# Nanobody variants against a Nocardioides PH domain protein

The target, a Pleckstrin Homology (PH) domain-containing protein from Nocardioides: MPNMSSTSWDKTASLYDGPRAVGGRLHVTPDQRLQFRPHGFDRALGGRTLDIGLDTTTRLSRTKRTWFAPRRHVLVETADGTRARPLVNGAADLIERLAGAARTAGANPDVDNH

The starting nanobody, numbered sequentially along the chain rather than by an antibody scheme: EVQLVESGGGLVQPGGSLRLSCAASGFTFRYYLMSWVRQAPGKGLEWVSYIDGDGDITNYADSVKGRFTISRDNSKNTLYLQMNSLRAEDTASYYCARVDVEKGTFDVWGQGTLVTVSS

Predicted structure:
Amino acid sequence: MPNMSSTSWDKTASLYDGPRAVGGRLHVTPDQRLQFRPHGFDRALGGRTLDIGLDTTTRLSRTKRTWFAPRRHVLVETADGTRARPLVNGAADLIERLAGAARTAGANPDVDNH
Amino acid sequence: EVQLVESGGGLVQPGGSLRLSCAASGFTFRYYLMSWVRQAPGKGLEWVSYIDGDGDITNYADSVKGRFTISRDNSKNTLYLQMNSLRAEDTASYYCARVDVEKGTFDVWGQGTLVTVSS
Repeated sequence: MPNMSSTSWDKTASLYDGPRAVGGRLHVTPDQRLQFRPHGFDRALGGRTLDIGLDTTTRLSRTKRTWFAPRRHVLVETADGTRARPLVNGAADLIERLAGAARTAGANPDVDNH
Repeated sequence: EVQLVESGGGLVQPGGSLRLSCAASGFTFRYYLMSWVRQAPGKGLEWVSYIDGDGDITNYADSVKGRFTISRDNSKNTLYLQMNSLRAEDTASYYCARVDVEKGTFDVWGQGTLVTVSS
């Protein structure tokens, strides 16, 4: 079987925070957590970090297209109602990777990668 | 006061190149997605490209992909558009715009800079 259990990896991303998108690093840990840390960790408000157990994931999707033609970013939804919107290069690939990590962690999220 | 001011437009022959600049002030530039939007004479607005706050994540309309490059210099609060292999259909006023990612719209606009590609 291919080894789809996660190795640690990271990816440059922006995390949506109200009208703003804060740049940083998105990381999947060996114990299947999705984490986000802002670049340089400025004096920005403390609400811009992310730490989600992928075992809690209920849905992974591409957001709806707006008239900004290519802005279909990833939406991560969890059982406790968290909705995280990371913007990445290769959103389709990220969704597949997160789905694999979530399944490794025992979740069975609904995946909509269209 | 939040402002965006474009520059660098002008007349260029087909196949030529231009670099547009947009000077931003009055907000924390690095925290915002920025976009270029254009409007050909007598036409509606056409989204061209966006870039994230760090300059790492970019995207382009199919009509310009491979020819235009968006970039930013956060130390200078400036957004750029490098336009290569210009065509007559690229003739337009080019606007720098700040993106409100929550609303999916542009909440601050520059006055635009005219690019004319003469065949």

All structures and binding effects here come from computation, not measurement.

## Y50D, N59G and F106M

The template, meaning the best design so far, begins as the starting nanobody. Its Y50 and N59 (CDR2) rest on target P70, and its F106 (CDR3) on target W67 and F68. Are these swaps expected to enhance or reduce affinity?

They are expected to reduce it. D50 forms a salt bridge with target R72, but the P70 packing goes, M106 keeps only F68, and binder V101 loses its backbone hydrogen bond with target P19. These losses probably outweigh the new charge pair.

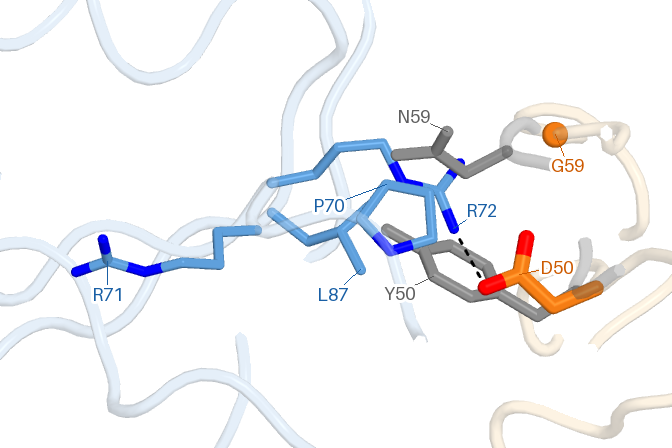
Y50D and N59G near target P70, R71 and R72, with old side chains gray, new ones orange and target residues blue. These views use one predicted model apiece and draw its polar contacts as dashes; the text counts only contacts that most of the models share.

## V101F

V101 (CDR3) nestles against target Y16, P19 and R20, bonding backbone to backbone with P19. What happens to binding with phenylalanine here?

Predicted binding decreases, and the model cannot place the nanobody reliably. The ring may be too large for this site.

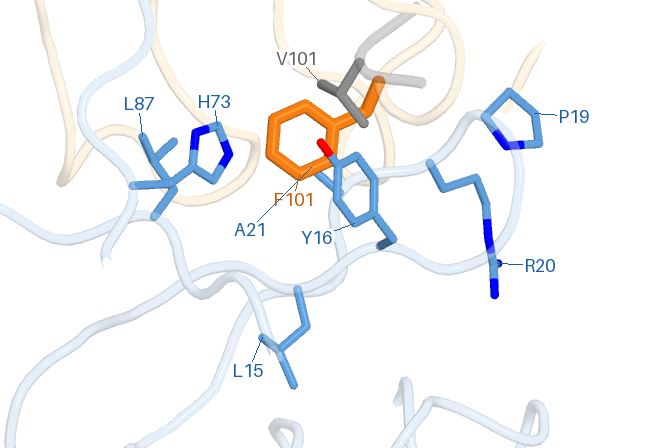
V101F beside target Y16, P19 and R20.

## Y32V, D54Q and I57H

Y32 (CDR1) touches target R20. In CDR2, D54 hydrogen-bonds to target H39 and the G24 backbone, while I57 lies against target A13, L87, V88 and N89. Which is predicted to bind more tightly, variant or template?

The template, by far. The variant has no dependable pose. Polar histidine may suit that largely nonpolar patch poorly, but no swap is tested alone.

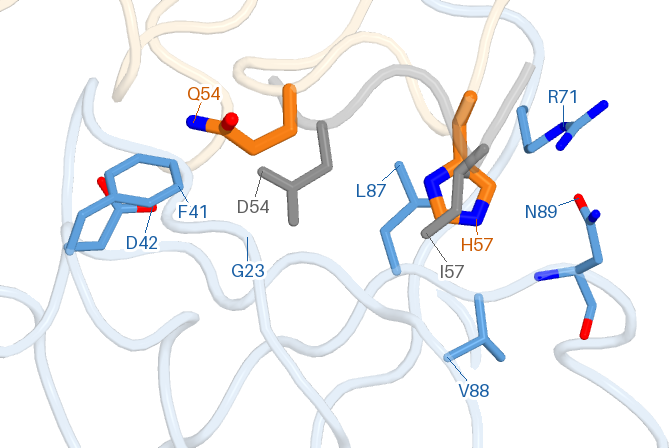
I57H and D54Q near target G23, D42, L87 and V88.

## T58W

T58 (CDR2) only grazes target N89. Is the T58W variant predicted to bind better, worse or the same?

About the same, so the template stays. Tryptophan also just brushes N89, apparently finding little to pack against.

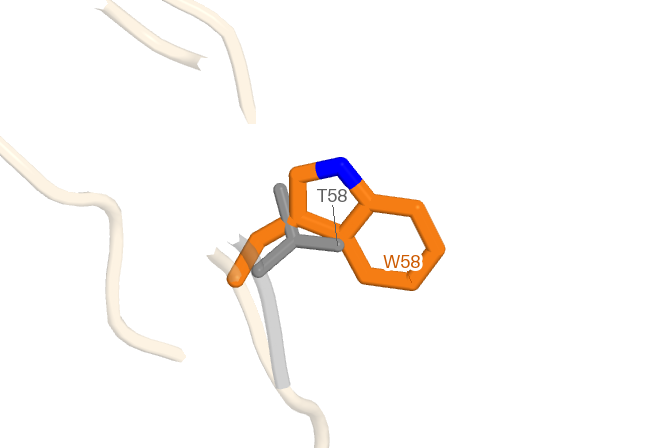
T58W, with no target residue close enough to be drawn.

## Y31F, G104E and F106P

Y31 (CDR1) leans on target R20 and makes a backbone hydrogen bond with A21. In CDR3, G104 skims target W67 and F68, while F106 packs against both. Should these swaps enhance or reduce affinity?

They are expected to enhance it, and all three enter the template. F31 keeps the old contacts and adds target D42 and L45. P106 retains F68, while E104 makes only glancing contacts. Losing the hydroxyl may let ring 31 settle against the target's helix, though the swaps share the credit.

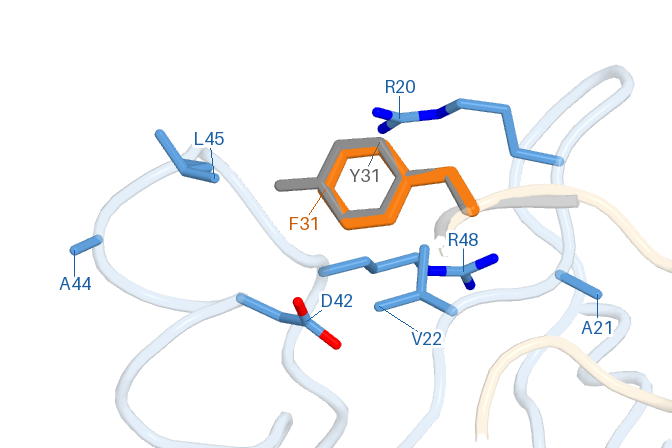
Y31F among target R20, A21, D42 and L45.

## D52L and G53D

In CDR2, D52 hydrogen-bonds to target S14, which G53 lightly touches. What do these swaps do to binding?

Predicted binding falls sharply, with no reliable pose. Leucine cannot make the side-chain hydrogen bond, and aspartate may crowd the space glycine leaves.

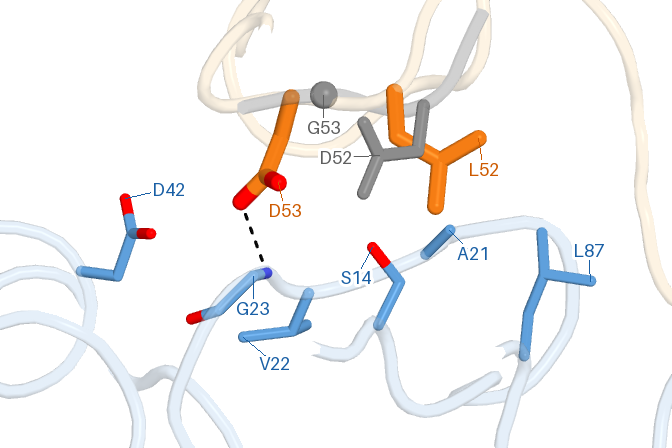
G53D and D52L near target S14, A21 and V22.

## V101I

V101 still sits against target Y16, P19 and R20. Does the template or the isoleucine variant bind more tightly in the model?

The template, by a wide margin, and the variant's placement is uncertain. Even one extra carbon seems too much, suggesting a snug site.

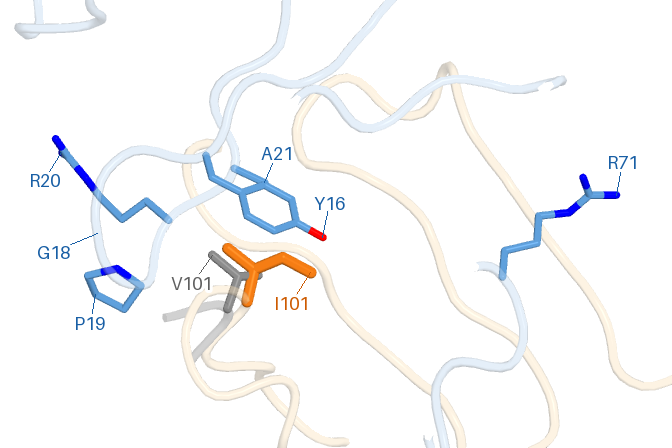
V101I beside target Y16, P19 and R20.

## Y50L

Y50 now makes only faint contact with target A69 through R72 and L87. Is predicted binding with leucine better, worse or the same?

Better, and L50 joins the template. It packs against target A69, while binder L33 reaches target A21 and the V101 backbone hydrogen-bonds to target R85. A smaller nonpolar side chain may let the surfaces settle together.

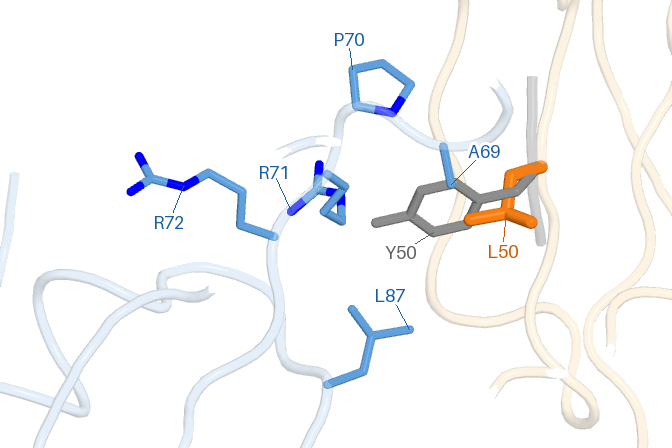
Y50L near target A69, P70 and R71.

## Y32F and G53Y

Y32 rests on target P19 and R20, and G53 grazes target S14. Is this pair expected to raise or lower affinity?

It is expected to lower it greatly, and no trustworthy pose emerges. Crowding at 53 is plausible, though the lost hydroxyl at 32 could also matter.

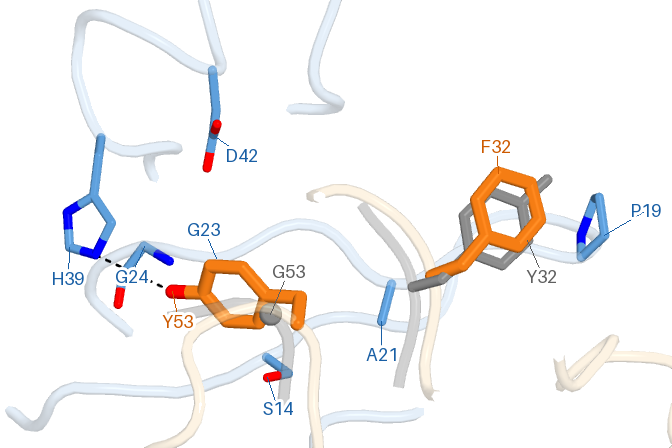
G53Y and Y32F near target S14, P19 and A21.

## N59K

N59 now lies against target R71. How does binding respond to lysine?

Predicted binding decreases. K59 hydrogen-bonds to target N89 instead, while binder F31 loses target V22 and E104 loses target F68. The longer side chain may shift the nanobody's seating.

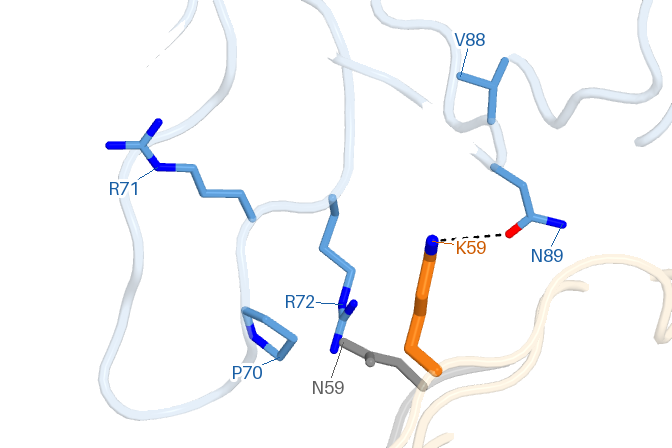
N59K near target R71, R72 and N89.

## L33F and E104D

L33 (CDR1) touches target A21. E104 now packs against target T66 and F68 and forms a salt bridge with R85. Which should bind more tightly, variant or template?

The template is strongly favored in the prediction, and the variant lacks a reliable pose. Phenylalanine may crowd the target's strand, or the shorter aspartate may fall short of R85.

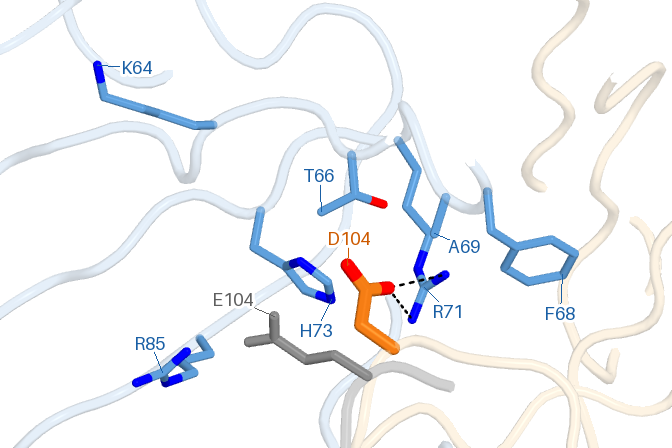
E104D near target T66, F68 and R85.

## N59W

The template's N59 contacts target R71. Is tryptophan predicted to be better, worse or the same for binding?

Worse. W59 spreads over target P70, R72 and L87, but binder I57 loses L87, V101 loses its bond to target R85, and E104 leaves target F68. As with lysine, extra size seems to cost contacts elsewhere.

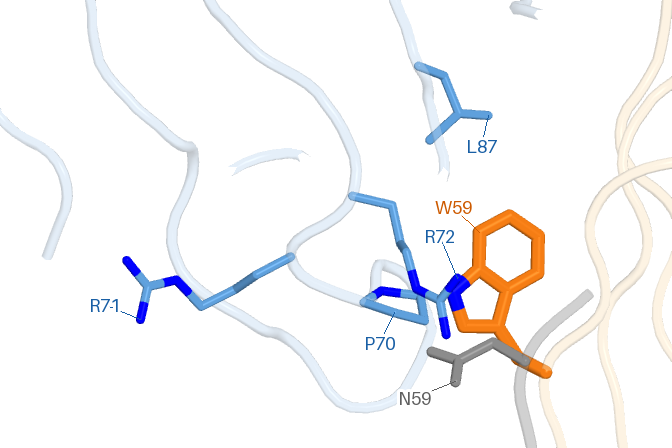
N59W among target P70, R71, R72 and L87.

## S35A

S35 (CDR1) just brushes target F68. Is alanine expected to enhance or reduce affinity?

It is expected to reduce it. A35 makes no lasting contact, and binder framework residue W47 loses both its hydrogen bond to the F68 backbone and its packing on target P70. The serine may help position W47.

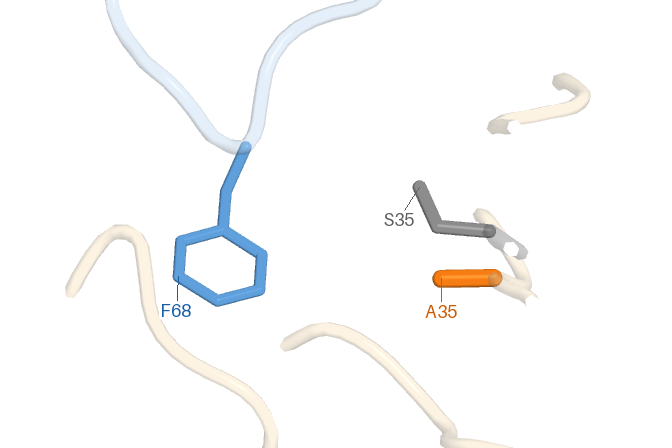
S35A beside target F68.

## D100N

D100 (CDR3) rests on target P19. What happens to binding when its charge is removed?

Predicted binding stays put, and the template keeps D100. Asparagine also rests on P19, so shape probably matters more than charge here.

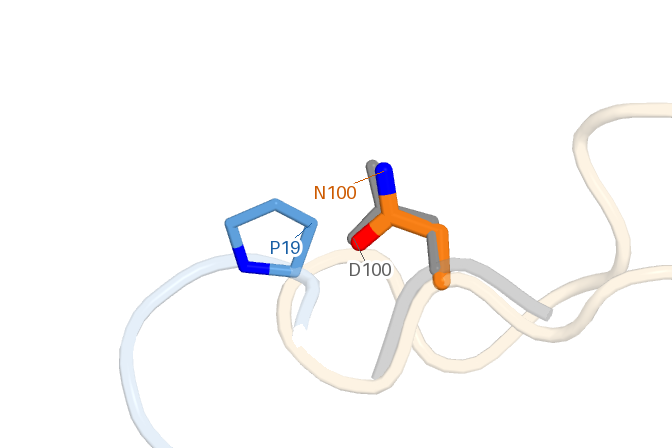
D100N beside target P19.

## F31L and E104Y

F31 packs against target R20, V22 and D42. E104 contacts target T66 and F68 and pairs with R85. Is the variant or the template the tighter predicted binder?

The template. L31 keeps R20 and the backbone bond to target A21 but loses V22 and D42. Y104 moves to target H73 and trades the R85 salt bridge for a hydrogen bond. Either change could explain the drop.

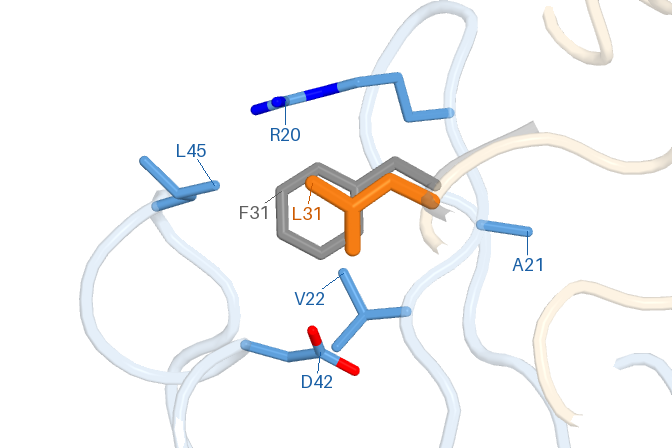
F31L near target R20, V22 and D42.

## F31G

F31's ring covers target R20, V22 and D42, and its backbone bonds to A21. Does glycine leave predicted binding better, worse or the same?

Far worse. The backbone bond survives, but the packing disappears, as does binder V101's bond to target R85. The ring itself appears to be an anchor.

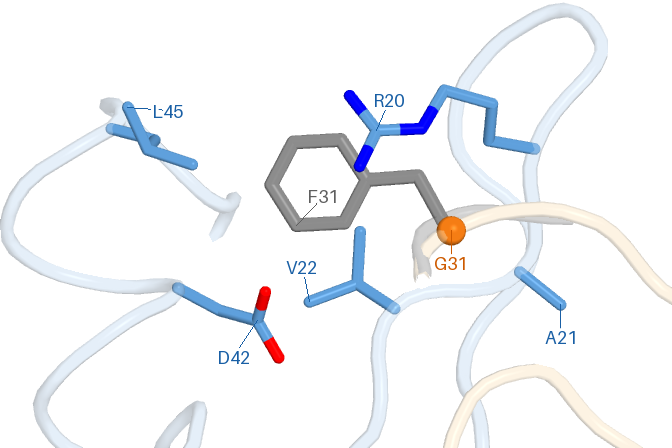
F31G near target R20, A21, V22 and D42.

## G53E

G53 lightly touches target S14. Should glutamate enhance or reduce affinity?

A large reduction is expected, with no dependable pose. Aspartate and tyrosine here also came with steep drops, and this lone swap suggests there is little room for a side chain.

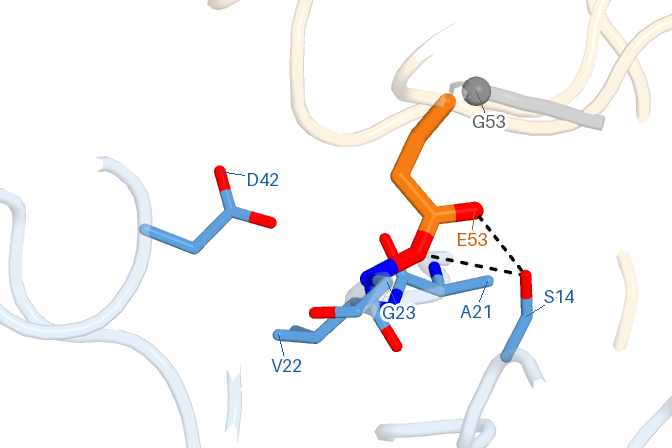
G53E near target S14, A21 and D42.

## D54Y and T58W

D54 touches target G23 and hydrogen-bonds to H39, but sits near the like charge of target D42. T58 grazes target R71. What happens to binding with both swaps?

Predicted binding increases, and both enter the template. Y54 packs against G23, H39 and D42 and hydrogen-bonds to D42, plausibly replacing repulsion with attraction. The W58 backbone bonds to R71, which binder L50 now also touches. T58W alone made little difference in an earlier template, hinting that Y54 matters more, though it is never tested alone.

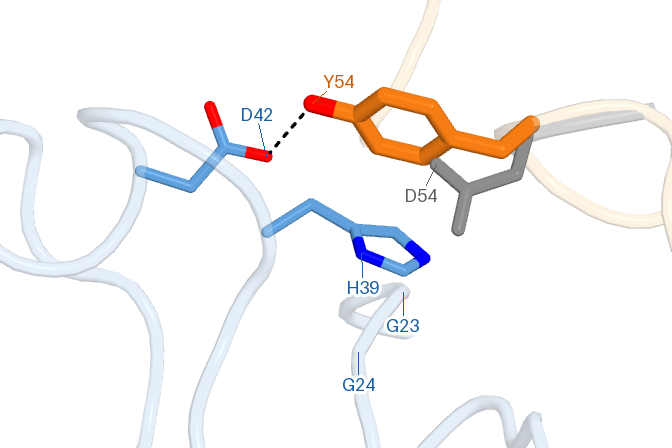
D54Y among target G23, H39 and D42.

## V101M

V101 packs against target Y16, P19 and R20, with backbone bonds to P19 and R85. Which binds more tightly in the model, the methionine variant or the template?

The template, by far. M101 keeps Y16, R20 and the P19 bond but loses the P19 packing and the R85 bond. Binder L33 also parts from target Y16 and L87. Like phenylalanine and isoleucine, methionine probably overfills the site.

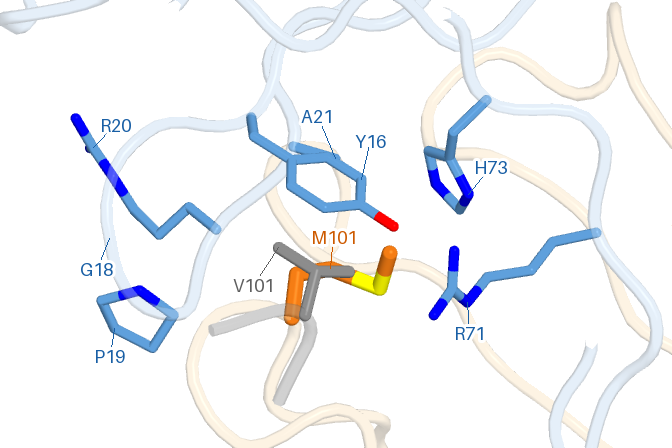
V101M beside target Y16, P19 and R20.

## The resulting design

The best design carries Y31F, Y50L, D54Y, T58W, G104E and F106P. It has a confidently modelled interface and is predicted to bind far better than the start.

Its sequence: EVQLVESGGGLVQPGGSLRLSCAASGFTFRFYLMSWVRQAPGKGLEWVSLIDGYGDIWNYADSVKGRFTISRDNSKNTLYLQMNSLRAEDTASYYCARVDVEKETPDVWGQGTLVTVSS

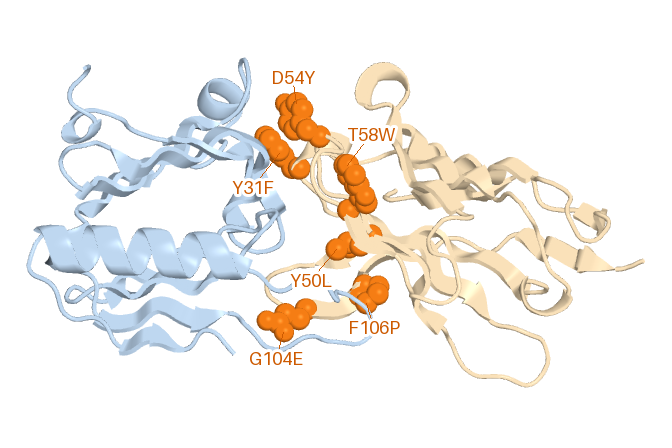
The final complex, target pale blue and binder pale orange, with side chains that differ from the start as orange spheres.

## What this target wants from a binder

The predictions favor a phenylalanine ring at binder position 31, covering target R20, V22 and D42, and a compact valine at 101, against target Y16, P19 and R20. Both positions also make backbone hydrogen bonds to the target. Near target D42, the favored design offers R30 for a salt bridge and a neutral hydrogen-bond donor, Y54, in place of an acid.

Nonpolar side chains carry much of the rest. Binder L33 and I57 meet target L87, binder W47 and P106 meet target F68, and leucine is preferred to tyrosine at 50. Binder D52 supplies a hydrogen bond to target S14, and S35 seems to support W47.

The predictions argue against enlarging binder G53, N59 or V101, or stripping the ring from 31. A new contact is of little use when it displaces established ones.